# Design review: a minibinder against oxidized purine nucleoside triphosphate hydrolase

The target is oxidized purine nucleoside triphosphate hydrolase.

Target sequence: MVQLTIHATLCFIIHANRVLLLKKNPGLFGAGKWNAPGGKLQPKETAEHCATREVYEETGLEVQQLRKIGTLVFFKYNKRENPDWIAHVFLTKQFHGTIKESKEGILQWYPIDQPPLDEMWEDDRYWYNHAIEGRSFRGDFYFRGDFEKLVDHKDRASRARLTIK

Starting binder sequence: NAEILARMRAEVRRLDKRADRKMGKVSKAIEDTDDEEEIKRLEAEADRLMEIMFRLIVIWGEIGDLQEELAQ

Backbone model:
């Protein structure tokens, strides 16, 4: 079976020096791990629209003024020539609405300087600070297994910080 | 068809690597200056390079997906 590249979004929502994270329920991809709200692009969907849609579906919040701050490229170690996933990373401080209970997991605000890194994907420790600081970044991450073990990476971030309204 | 896709993919990868090298030069230039207006200009260039690299890697993946579909 041909495995095509999956495109997805992550959207960091910042409020009062806290970031909103979602811990996936058992049985879902990434079960038990905290991550920013997001999901897979639908056919012909823009990354910005996907990020907005997924945030609403998962949290009930209507986000605005999304800033593209990074791109993550994930490879299986034995297939380094074809990305398995490409994640479009956004950040925003502007939203409306009230958090609703998510069917996909538990939502919680964390202090932005104290993310639960031990319960996040292994790559996040290399790019999370770039994202929260608003620095444009690109990360290439190589995993063994079904994303169980990070075995190699290359990441680069601009020293410049994006203006985030 | 297969040969054209392979050439296109190789060229896209080459351009991505060139953009990455230029990003490194821009980052160094930011380090080497205290001029706030020059830093702002260099930050804008870094953002443009990141967007270019993002677009190139997506295209690279799309060509790879096409190659795999045609091999079925």
């Amino acid at each position: 079976m041909v495995q095509l590249t999956i495109h997805a979004t992550l959207c960091f929502i910042i409020h009062a020096n806290r970031v909103l994270l979602l811990k996936k329920n058992p049985g879902l991809f990434g079960a038990g791990k905290w991550n920013a709200p997001g999901g897979k692009l639908q056919p012909k969907e823009t990354a910005e629209h996907c990020a907005t849609r997924e945030v609403y579906e998962e949290t009930g919040l209507e986000v605005q003024q999304l800033r593209k701050i990074g791109t993550l490229v994930f490879f299986k170690y034995n297939k380094r020539e074809n990305p398995d996933w490409i994640a479009h990373v956004f950040l925003t401080k502007q939203f409306h609405g009230t958090i609703k209970e998510s069917k996909e997991g538990i939502l919680q605000w964390y202090p932005i300087d104290q993310p639960p890194l031990d319960e996040m994907w292994e790559d996040d420790r290399y790019w999370y600070n770039h994202a929260i600081e608003g620095r444009s970044f690109r990360g290439d991450f190589y995993f063994r297994g079904d994303f169980e073990k990070l075995v190699d990476h290359k990441d680069r971030a601009s020293r410049a910080r994006l203006t985030i309204k | 068809n297969a040969e054209i896709l392979a050439r296109m993919r190789a060229e896209v990868r080459r351009l991505d690597k060139r953009a990455d090298r230029k990003m490194g030069k821009v980052s160094k230039a930011i380090e080497d200056t205290d001029d706030e207006e020059e830093i702002k200009r260099l930050e804008a260039e870094a953002d443009r390079l990141m967007e270019i690299m993002f677009r190139l890697i997506v295209i690279w993946g799309e060509i790879g997906d096409l190659q795999e579909e045609l091999a079925q």

Every structure and binding outcome here comes from prediction, not measurement.

## 1. Positions 20, 50 and 53

The first mutant changes aspartate 20 to tyrosine, methionine 50 to arginine and methionine 53 to glutamine. In the starting binder, Asp20 forms salt bridges with target Lys154 and Arg156, Met50 lies against target Ser136, Phe137, Arg138 and Ala157, and Met53 also touches that Arg138.

These mutations on the binder: predicted binding down versus the starting design. No reliable complex emerges. Removing an acid and adding a base probably suits this positively charged surface poorly, though no single mutation can be blamed.

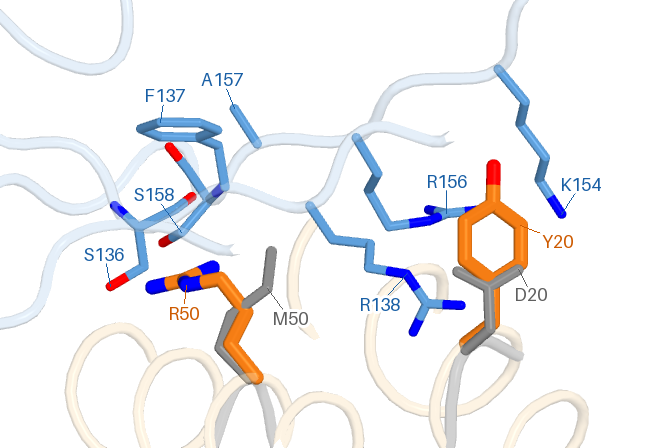
Methionine 50 to arginine and aspartate 20 to tyrosine, overlaid on the earlier pose near target Arg138, Lys154 and Arg156, with old side chains gray, new ones orange and target residues blue. Here and below, any dashes link polar atoms that lie close in one sampled model; a bond that most other predictions lack is treated as absent in the text.

## 2. Positions 47, 54 and 58

This mutant changes aspartate 47 to alanine, phenylalanine 54 to arginine and valine 58 to glycine. Binder Asp47 hydrogen-bonds to target Ser136, Phe54 rests on target Lys68, Thr71 and His88, and Val58 meets target His7.

Where these mutations are made, the binder's predicted affinity slips. Its placement becomes uncertain. A lost hydrogen bond, reduced nonpolar surface and a helix-loosening glycine could each contribute.

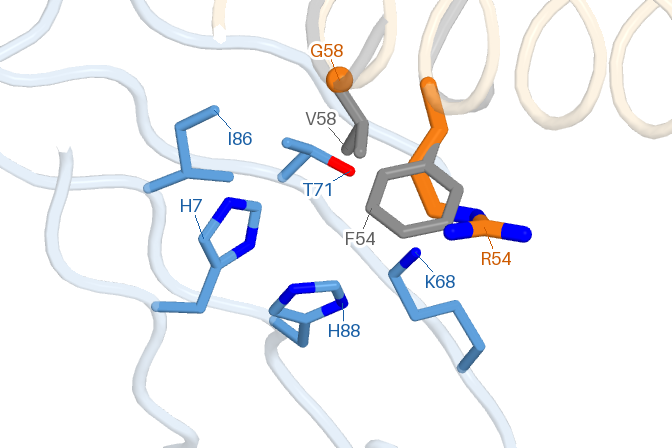
Phenylalanine 54 to arginine and valine 58 to glycine, overlaid on the earlier pose near target His7, Lys68, Thr71 and His88.

## 3. Position 65

The mutation is aspartate 65 to serine. The binder's aspartate touches target Leu4 and hydrogen-bonds to the backbone of target Thr5.

For the binder carrying this serine, modelled association is disfavored relative to the starting design. There is no dependable structure to inspect, but serine may be too short to reach that backbone.

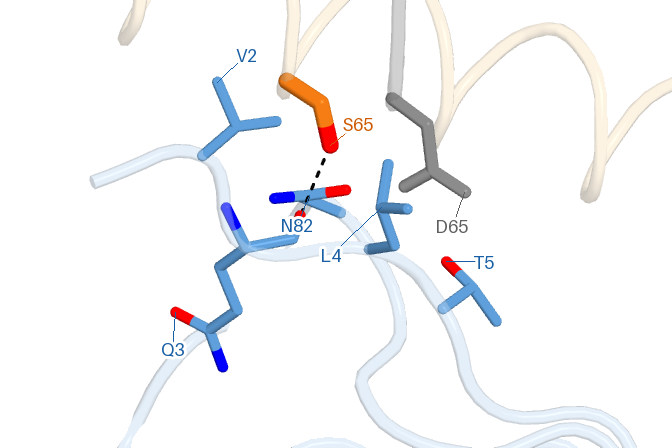
Aspartate 65 to serine, beside target Leu4 and Thr5.

## 4. Position 54

Phenylalanine 54 to arginine now comes alone, replacing the binder's ring against target Lys68, Thr71 and His88.

If you make this mutation, predicted binding goes down. The binder finds no convincing position, possibly because the new positive charge would sit near target Lys68.

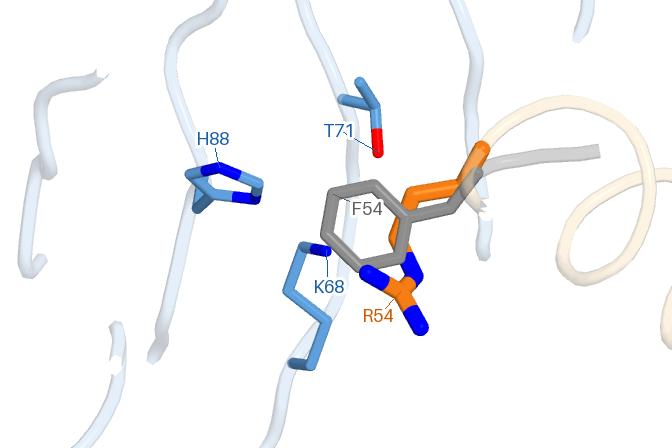
Phenylalanine 54 to arginine, beside target Lys68, Thr71 and His88.

## 5. Positions 13, 50 and 57

This mutant combines arginine 13 to tyrosine, methionine 50 to glutamate and isoleucine 57 to valine. All three binder positions border target Arg138: Arg13 brings a like charge close, while Met50 and Ile57 press against it. Ile57 also touches target Val73.

Here the combination lowers predicted binding, and the new contacts cannot be assigned. Lost packing may outweigh the better charge match.

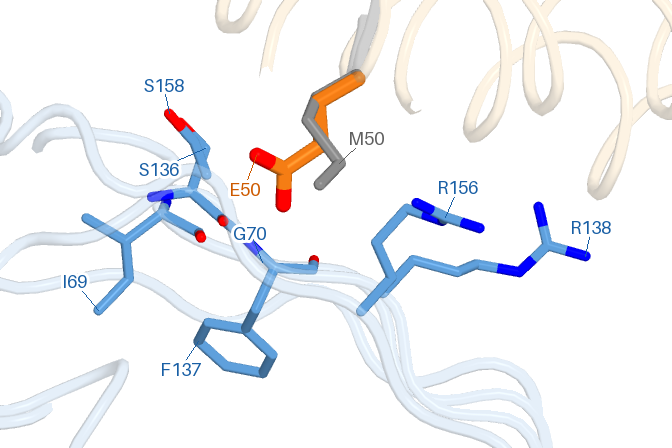
Methionine 50 to glutamate, overlaid on the earlier pose near target Ser136, Phe137 and Arg138.

## 6. Positions 13, 20 and 31

The binder's first helix takes arginine 13 to alanine, aspartate 20 to tyrosine and glutamate 31 to aspartate. Arg13 sits near target Arg138, Asp20 pairs with target Lys154 and Arg156, and Glu31 leans on target Arg159.

Bottom line on these mutations: poorer predicted binding. The bound arrangement is unresolved. As in the first mutant, losing the Asp20 salt bridges is a plausible cause, but it is not isolated.

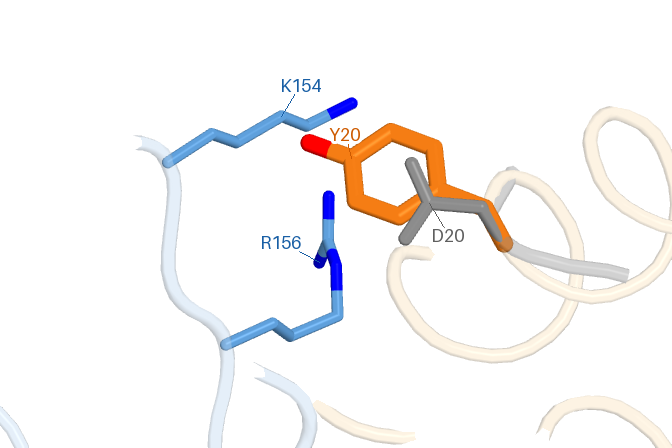
Aspartate 20 to tyrosine, overlaid on the earlier pose near target Lys154 and Arg156.

## 7. Position 50

Methionine 50 to tyrosine replaces the binder side chain nestled among target Ser136, Phe137, Arg138 and Ala157.

Tyrosine here on the binder: computed binding down versus the starting design, still the best so far. No trustworthy pose results. A rigid ring may not fit where flexible methionine does.

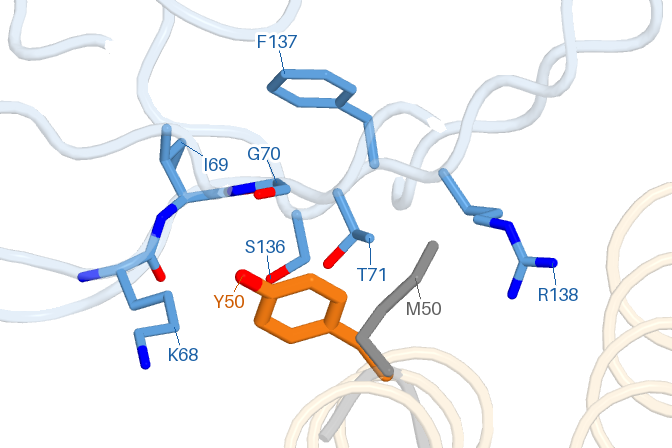
Methionine 50 to tyrosine, beside target Ser136, Phe137 and Arg138.

## 8. Position 60

The mutation is tryptophan 60 to tyrosine, on the binder's second helix. The tryptophan lies against target Phe75, Glu81 and Pro83.

Where this mutation is made, predicted affinity climbs sharply. Tyr60 gives up target Phe75, keeps the other two contacts and adds a hydrogen bond to the Glu81 backbone. A smaller ring tipped with a hydroxyl seems to suit this target loop. The mutation is carried forward.

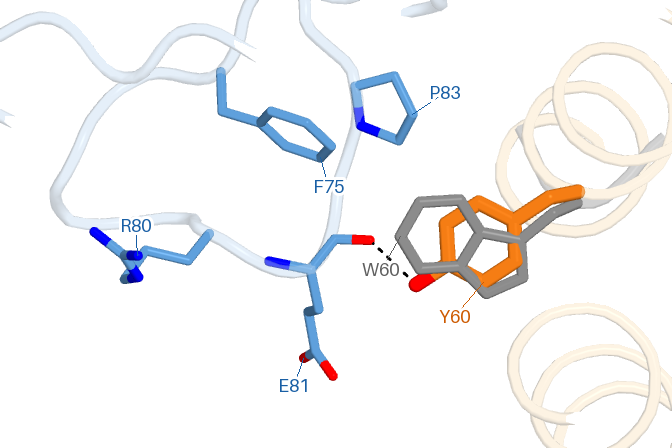
Tryptophan 60 to tyrosine, beside target Phe75, Glu81 and Pro83.

## 9. Positions 47, 50 and 53

This mutant changes aspartate 47 to alanine, methionine 50 to asparagine and methionine 53 to glutamine. Binder Asp47 now hydrogen-bonds to target Ser158, and both methionines still contact target Arg138.

For the binder carrying these mutations, predicted association is strongly disfavored relative to the best design so far. It cannot be placed reliably. Polar amides probably replace the methionines' packing poorly, and alanine cannot keep the side-chain hydrogen bond.

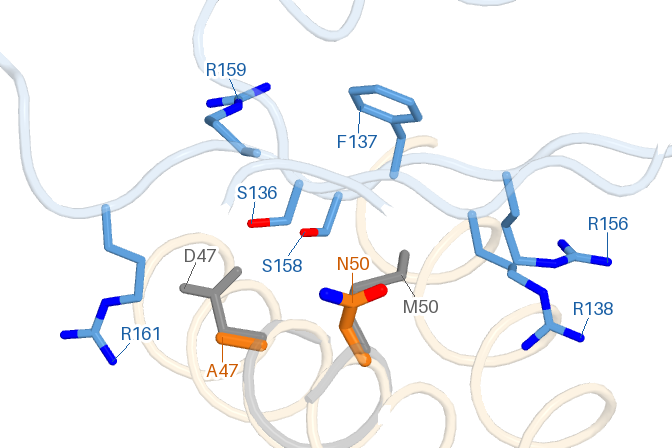
Methionine 50 to asparagine and aspartate 47 to alanine, overlaid on the earlier pose near target Phe137, Arg138 and Ser158.

## 10. Position 54

Phenylalanine 54 to glycine removes a binder ring that now rests on target Lys68, Gly70 and Thr71.

If you make this mutation, modelled binding goes down. Gly54 only grazes target Thr71. Binder Ile57 picks up target Ile86, apparently too little compensation for the missing ring in this design.

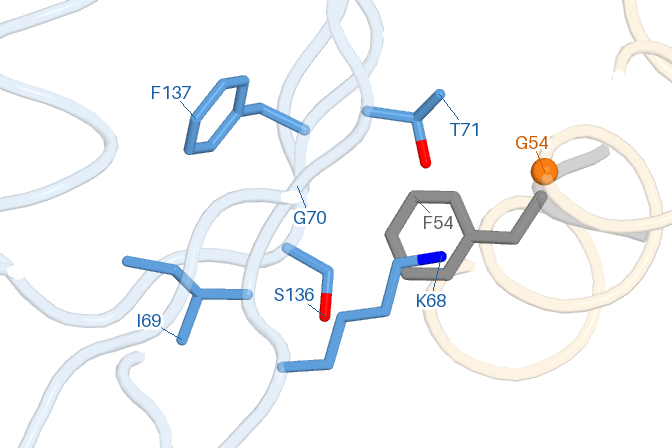
Phenylalanine 54 to glycine, beside target Lys68, Gly70 and Thr71.

## 11. Position 50

Methionine 50 to leucine puts a branched binder side chain where methionine meets target Ser136, Phe137, Arg138 and Ala157.

Here leucine lowers predicted binding. It trades target Arg138 for Ser158, and binder Met53 also stops packing against that arginine. New hydrogen bonds, from binder Asp47 to target Ser136 and binder Glu68 to target Asn82, seem not to make up for this.

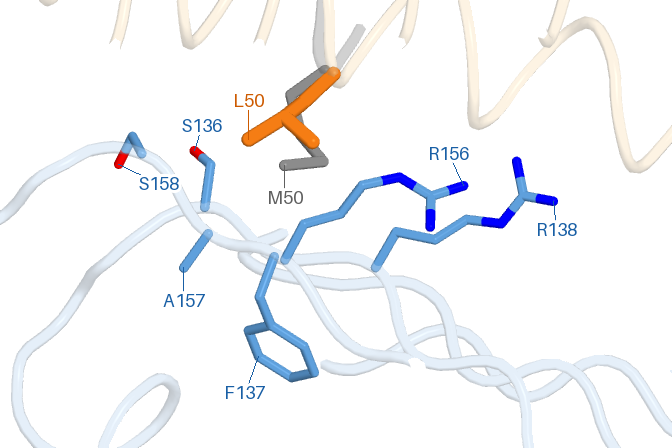
Methionine 50 to leucine, beside target Phe137, Arg138, Ala157 and Ser158.

## 12. Position 23

The mutation is methionine 23 to leucine, where the binder's first helix touches target Arg156.

Bottom line on this mutation: much poorer predicted binding. Leu23 keeps the same partner, while binder Glu68 gains target Leu4 and binder Gln72 loses target Val2. These small shifts do not explain the drop.

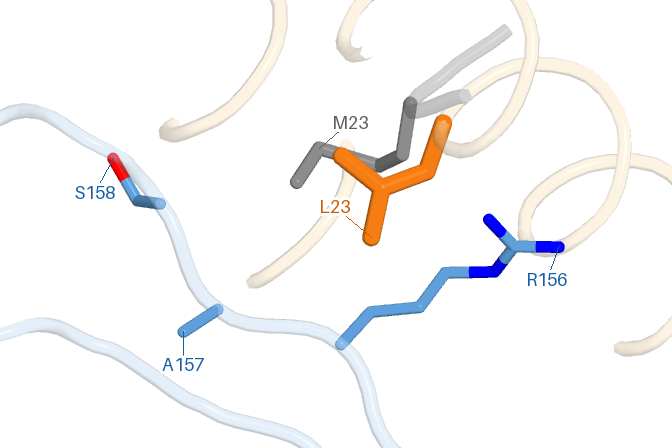
Methionine 23 to leucine, beside target Arg156, Ala157 and Ser158.

## 13. Position 50

Methionine 50 to valine shortens the binder side chain that reaches target Ser136, Phe137, Arg138 and Ala157.

Valine here on the binder: predicted binding far down versus the best design so far. No credible complex is obtained. Valine probably lacks the reach, and its branching near the backbone is less favorable in a helix.

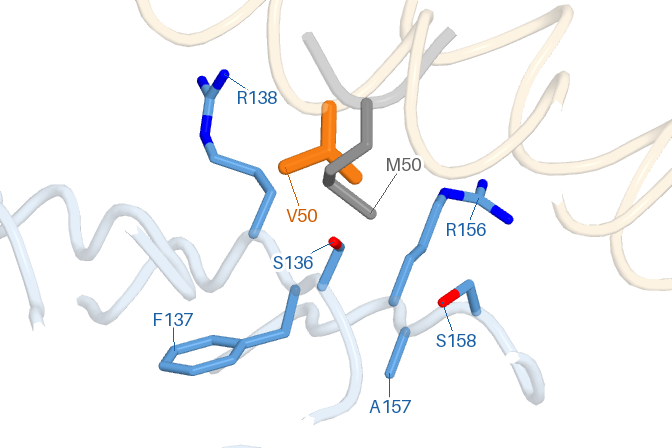
Methionine 50 to valine, beside target Ser136, Phe137, Arg138 and Ala157.

## 14. Positions 23, 54 and 65

This mutant joins methionine 23 to leucine, phenylalanine 54 to glycine and aspartate 65 to asparagine. Binder Met23 touches target Arg156, Phe54 covers target Lys68, Gly70 and Thr71, and Asp65 contacts target Leu4 and hydrogen-bonds to the side chain and backbone of target Thr5.

Where these mutations are made together, predicted affinity climbs, and all three are carried forward. Leu23 keeps its partner, Gly54 hardly reaches target Thr71, and Asn65 keeps the packing and backbone bond but not the side-chain bond. Among other shifts, binder Lys17 gains a salt bridge with target Glu81, and binder Val58 leaves target His7.

Leu23 and Gly54 each fare worse alone, so neutralizing position 65 may help, or the three may let the binder settle differently. Asn65 is not tested alone.

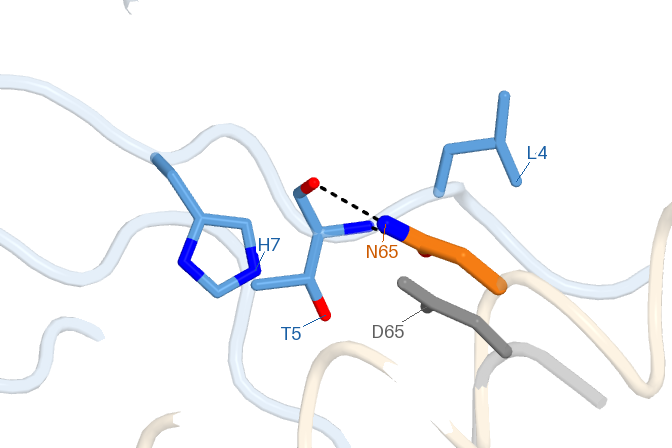
Aspartate 65 to asparagine, beside target Leu4, Thr5 and His7.

## 15. Position 53

Methionine 53 to tryptophan enlarges a binder side chain that now touches target Arg138 and Arg156.

For the binder carrying tryptophan, modelled association is favored over the best design so far, and the mutation is kept. Trp53 contacts both arginines and adds a backbone hydrogen bond with Arg138. Binder Asp20 gains a backbone hydrogen bond with target Arg156, and binder Met50 shifts onto that arginine from target Ser136, Ala157 and Ser158. The broad indole plausibly offers the arginines cation–π interactions.

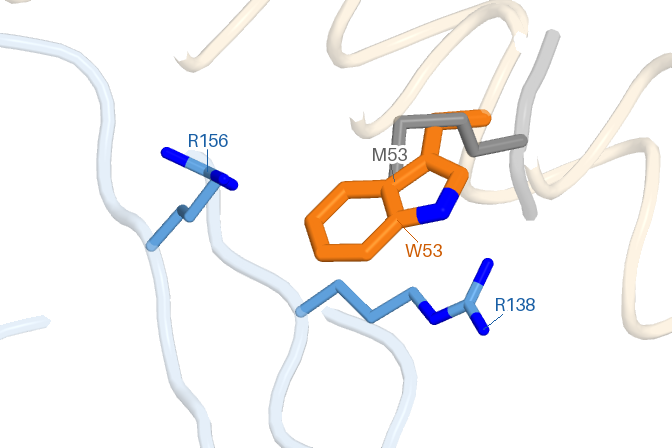
Methionine 53 to tryptophan, beside target Arg138 and Arg156.

## 16. Position 23

Leucine 23 to aspartate places an acid where the binder's leucine rests against target Arg156.

If you make this mutation, predicted binding goes down steeply. Asp23 forms a salt bridge with that arginine, but the packing disappears, as does the bridge from binder Lys17 to target Glu81. With binder Asp20 already pairing with Arg156, nonpolar contact may be worth more than a second acid.

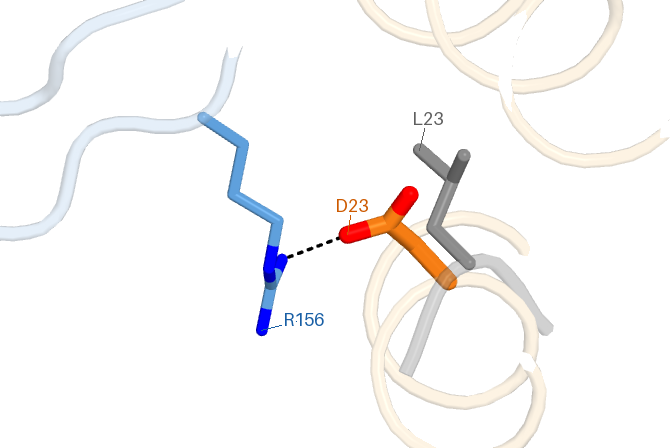
Leucine 23 to aspartate, beside target Arg156.

## 17. Position 53

Tryptophan 53 to glutamine replaces the binder ring lying against target Arg138 and Arg156.

Here glutamine greatly lowers computed binding. It only brushes Arg138 and loses Arg156, although binder Met50 regains target Ala157. The order of tryptophan, methionine, then glutamine suggests that these arginines prefer a broad, largely nonpolar surface.

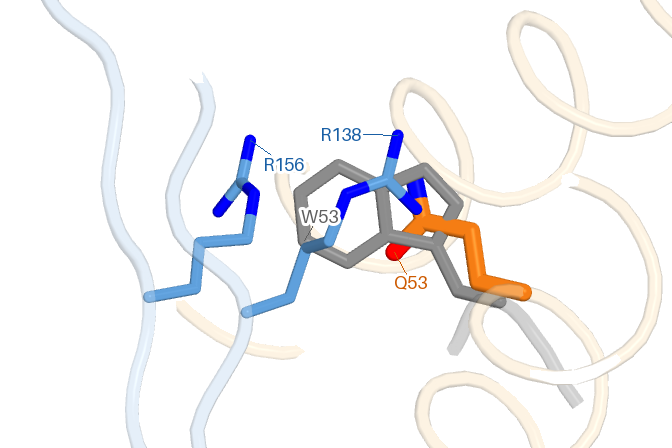
Tryptophan 53 to glutamine, beside target Arg138 and Arg156.

## 18. Position 57

Isoleucine 57 to glutamine puts an amide where the binder meets target Val73 and Arg138.

Bottom line on this mutation: far poorer predicted binding. The binder's position is no longer well defined. A polar group against target Val73 would probably shed water without gaining a hydrogen-bond partner.

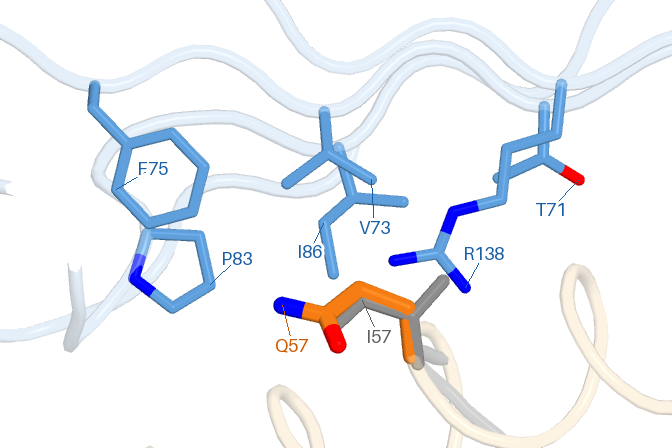
Isoleucine 57 to glutamine, beside target Val73, Phe75, Ile86 and Arg138.

## The best design and what the target wants

The best design overall is mutant 15, predicted to bind far better than the start. It carries Leu23, Trp53, Gly54, Tyr60 and Asn65.

Final binder sequence: NAEILARMRAEVRRLDKRADRKLGKVSKAIEDTDDEEEIKRLEAEADRLMEIWGRLIVIYGEIGNLQEELAQ

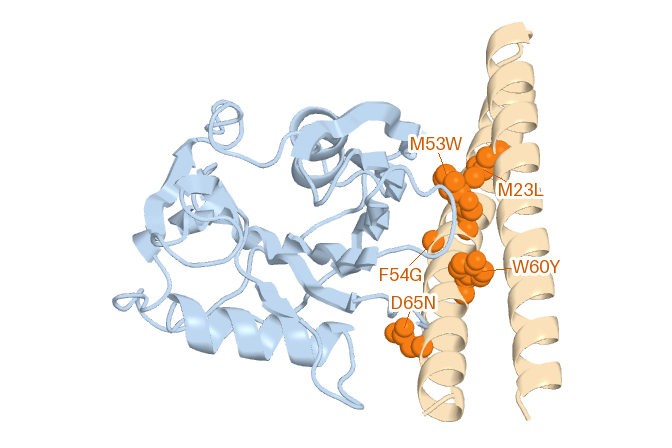
The whole final complex, with the target pale blue, the binder pale orange and side chains that differ from the start as orange spheres.

The predictions favor a binder that meets target Arg138, Lys154 and Arg156 with both charge and packing. Binder Asp16 and Asp20 supply salt bridges, though neither is tested alone. Around them, the preferred side chains are a large aromatic at 53, methionine at 50 and nonpolar residues at 23 and 57.

Further along the binder, the predictions favor tyrosine at 60 against target Pro83, although its hydrogen bond to target Glu81 is absent from the final model. Position 65 appears to need a side chain that reaches the backbone of target Thr5. Binder Leu23, Gly54 and Asn65 are supported only as a set.

The predictions argue against tyrosine, leucine or valine at binder position 50, glutamine at 53 or 57, arginine at 54 and serine at 65. They also disfavor aspartate at 23, even though it makes a salt bridge.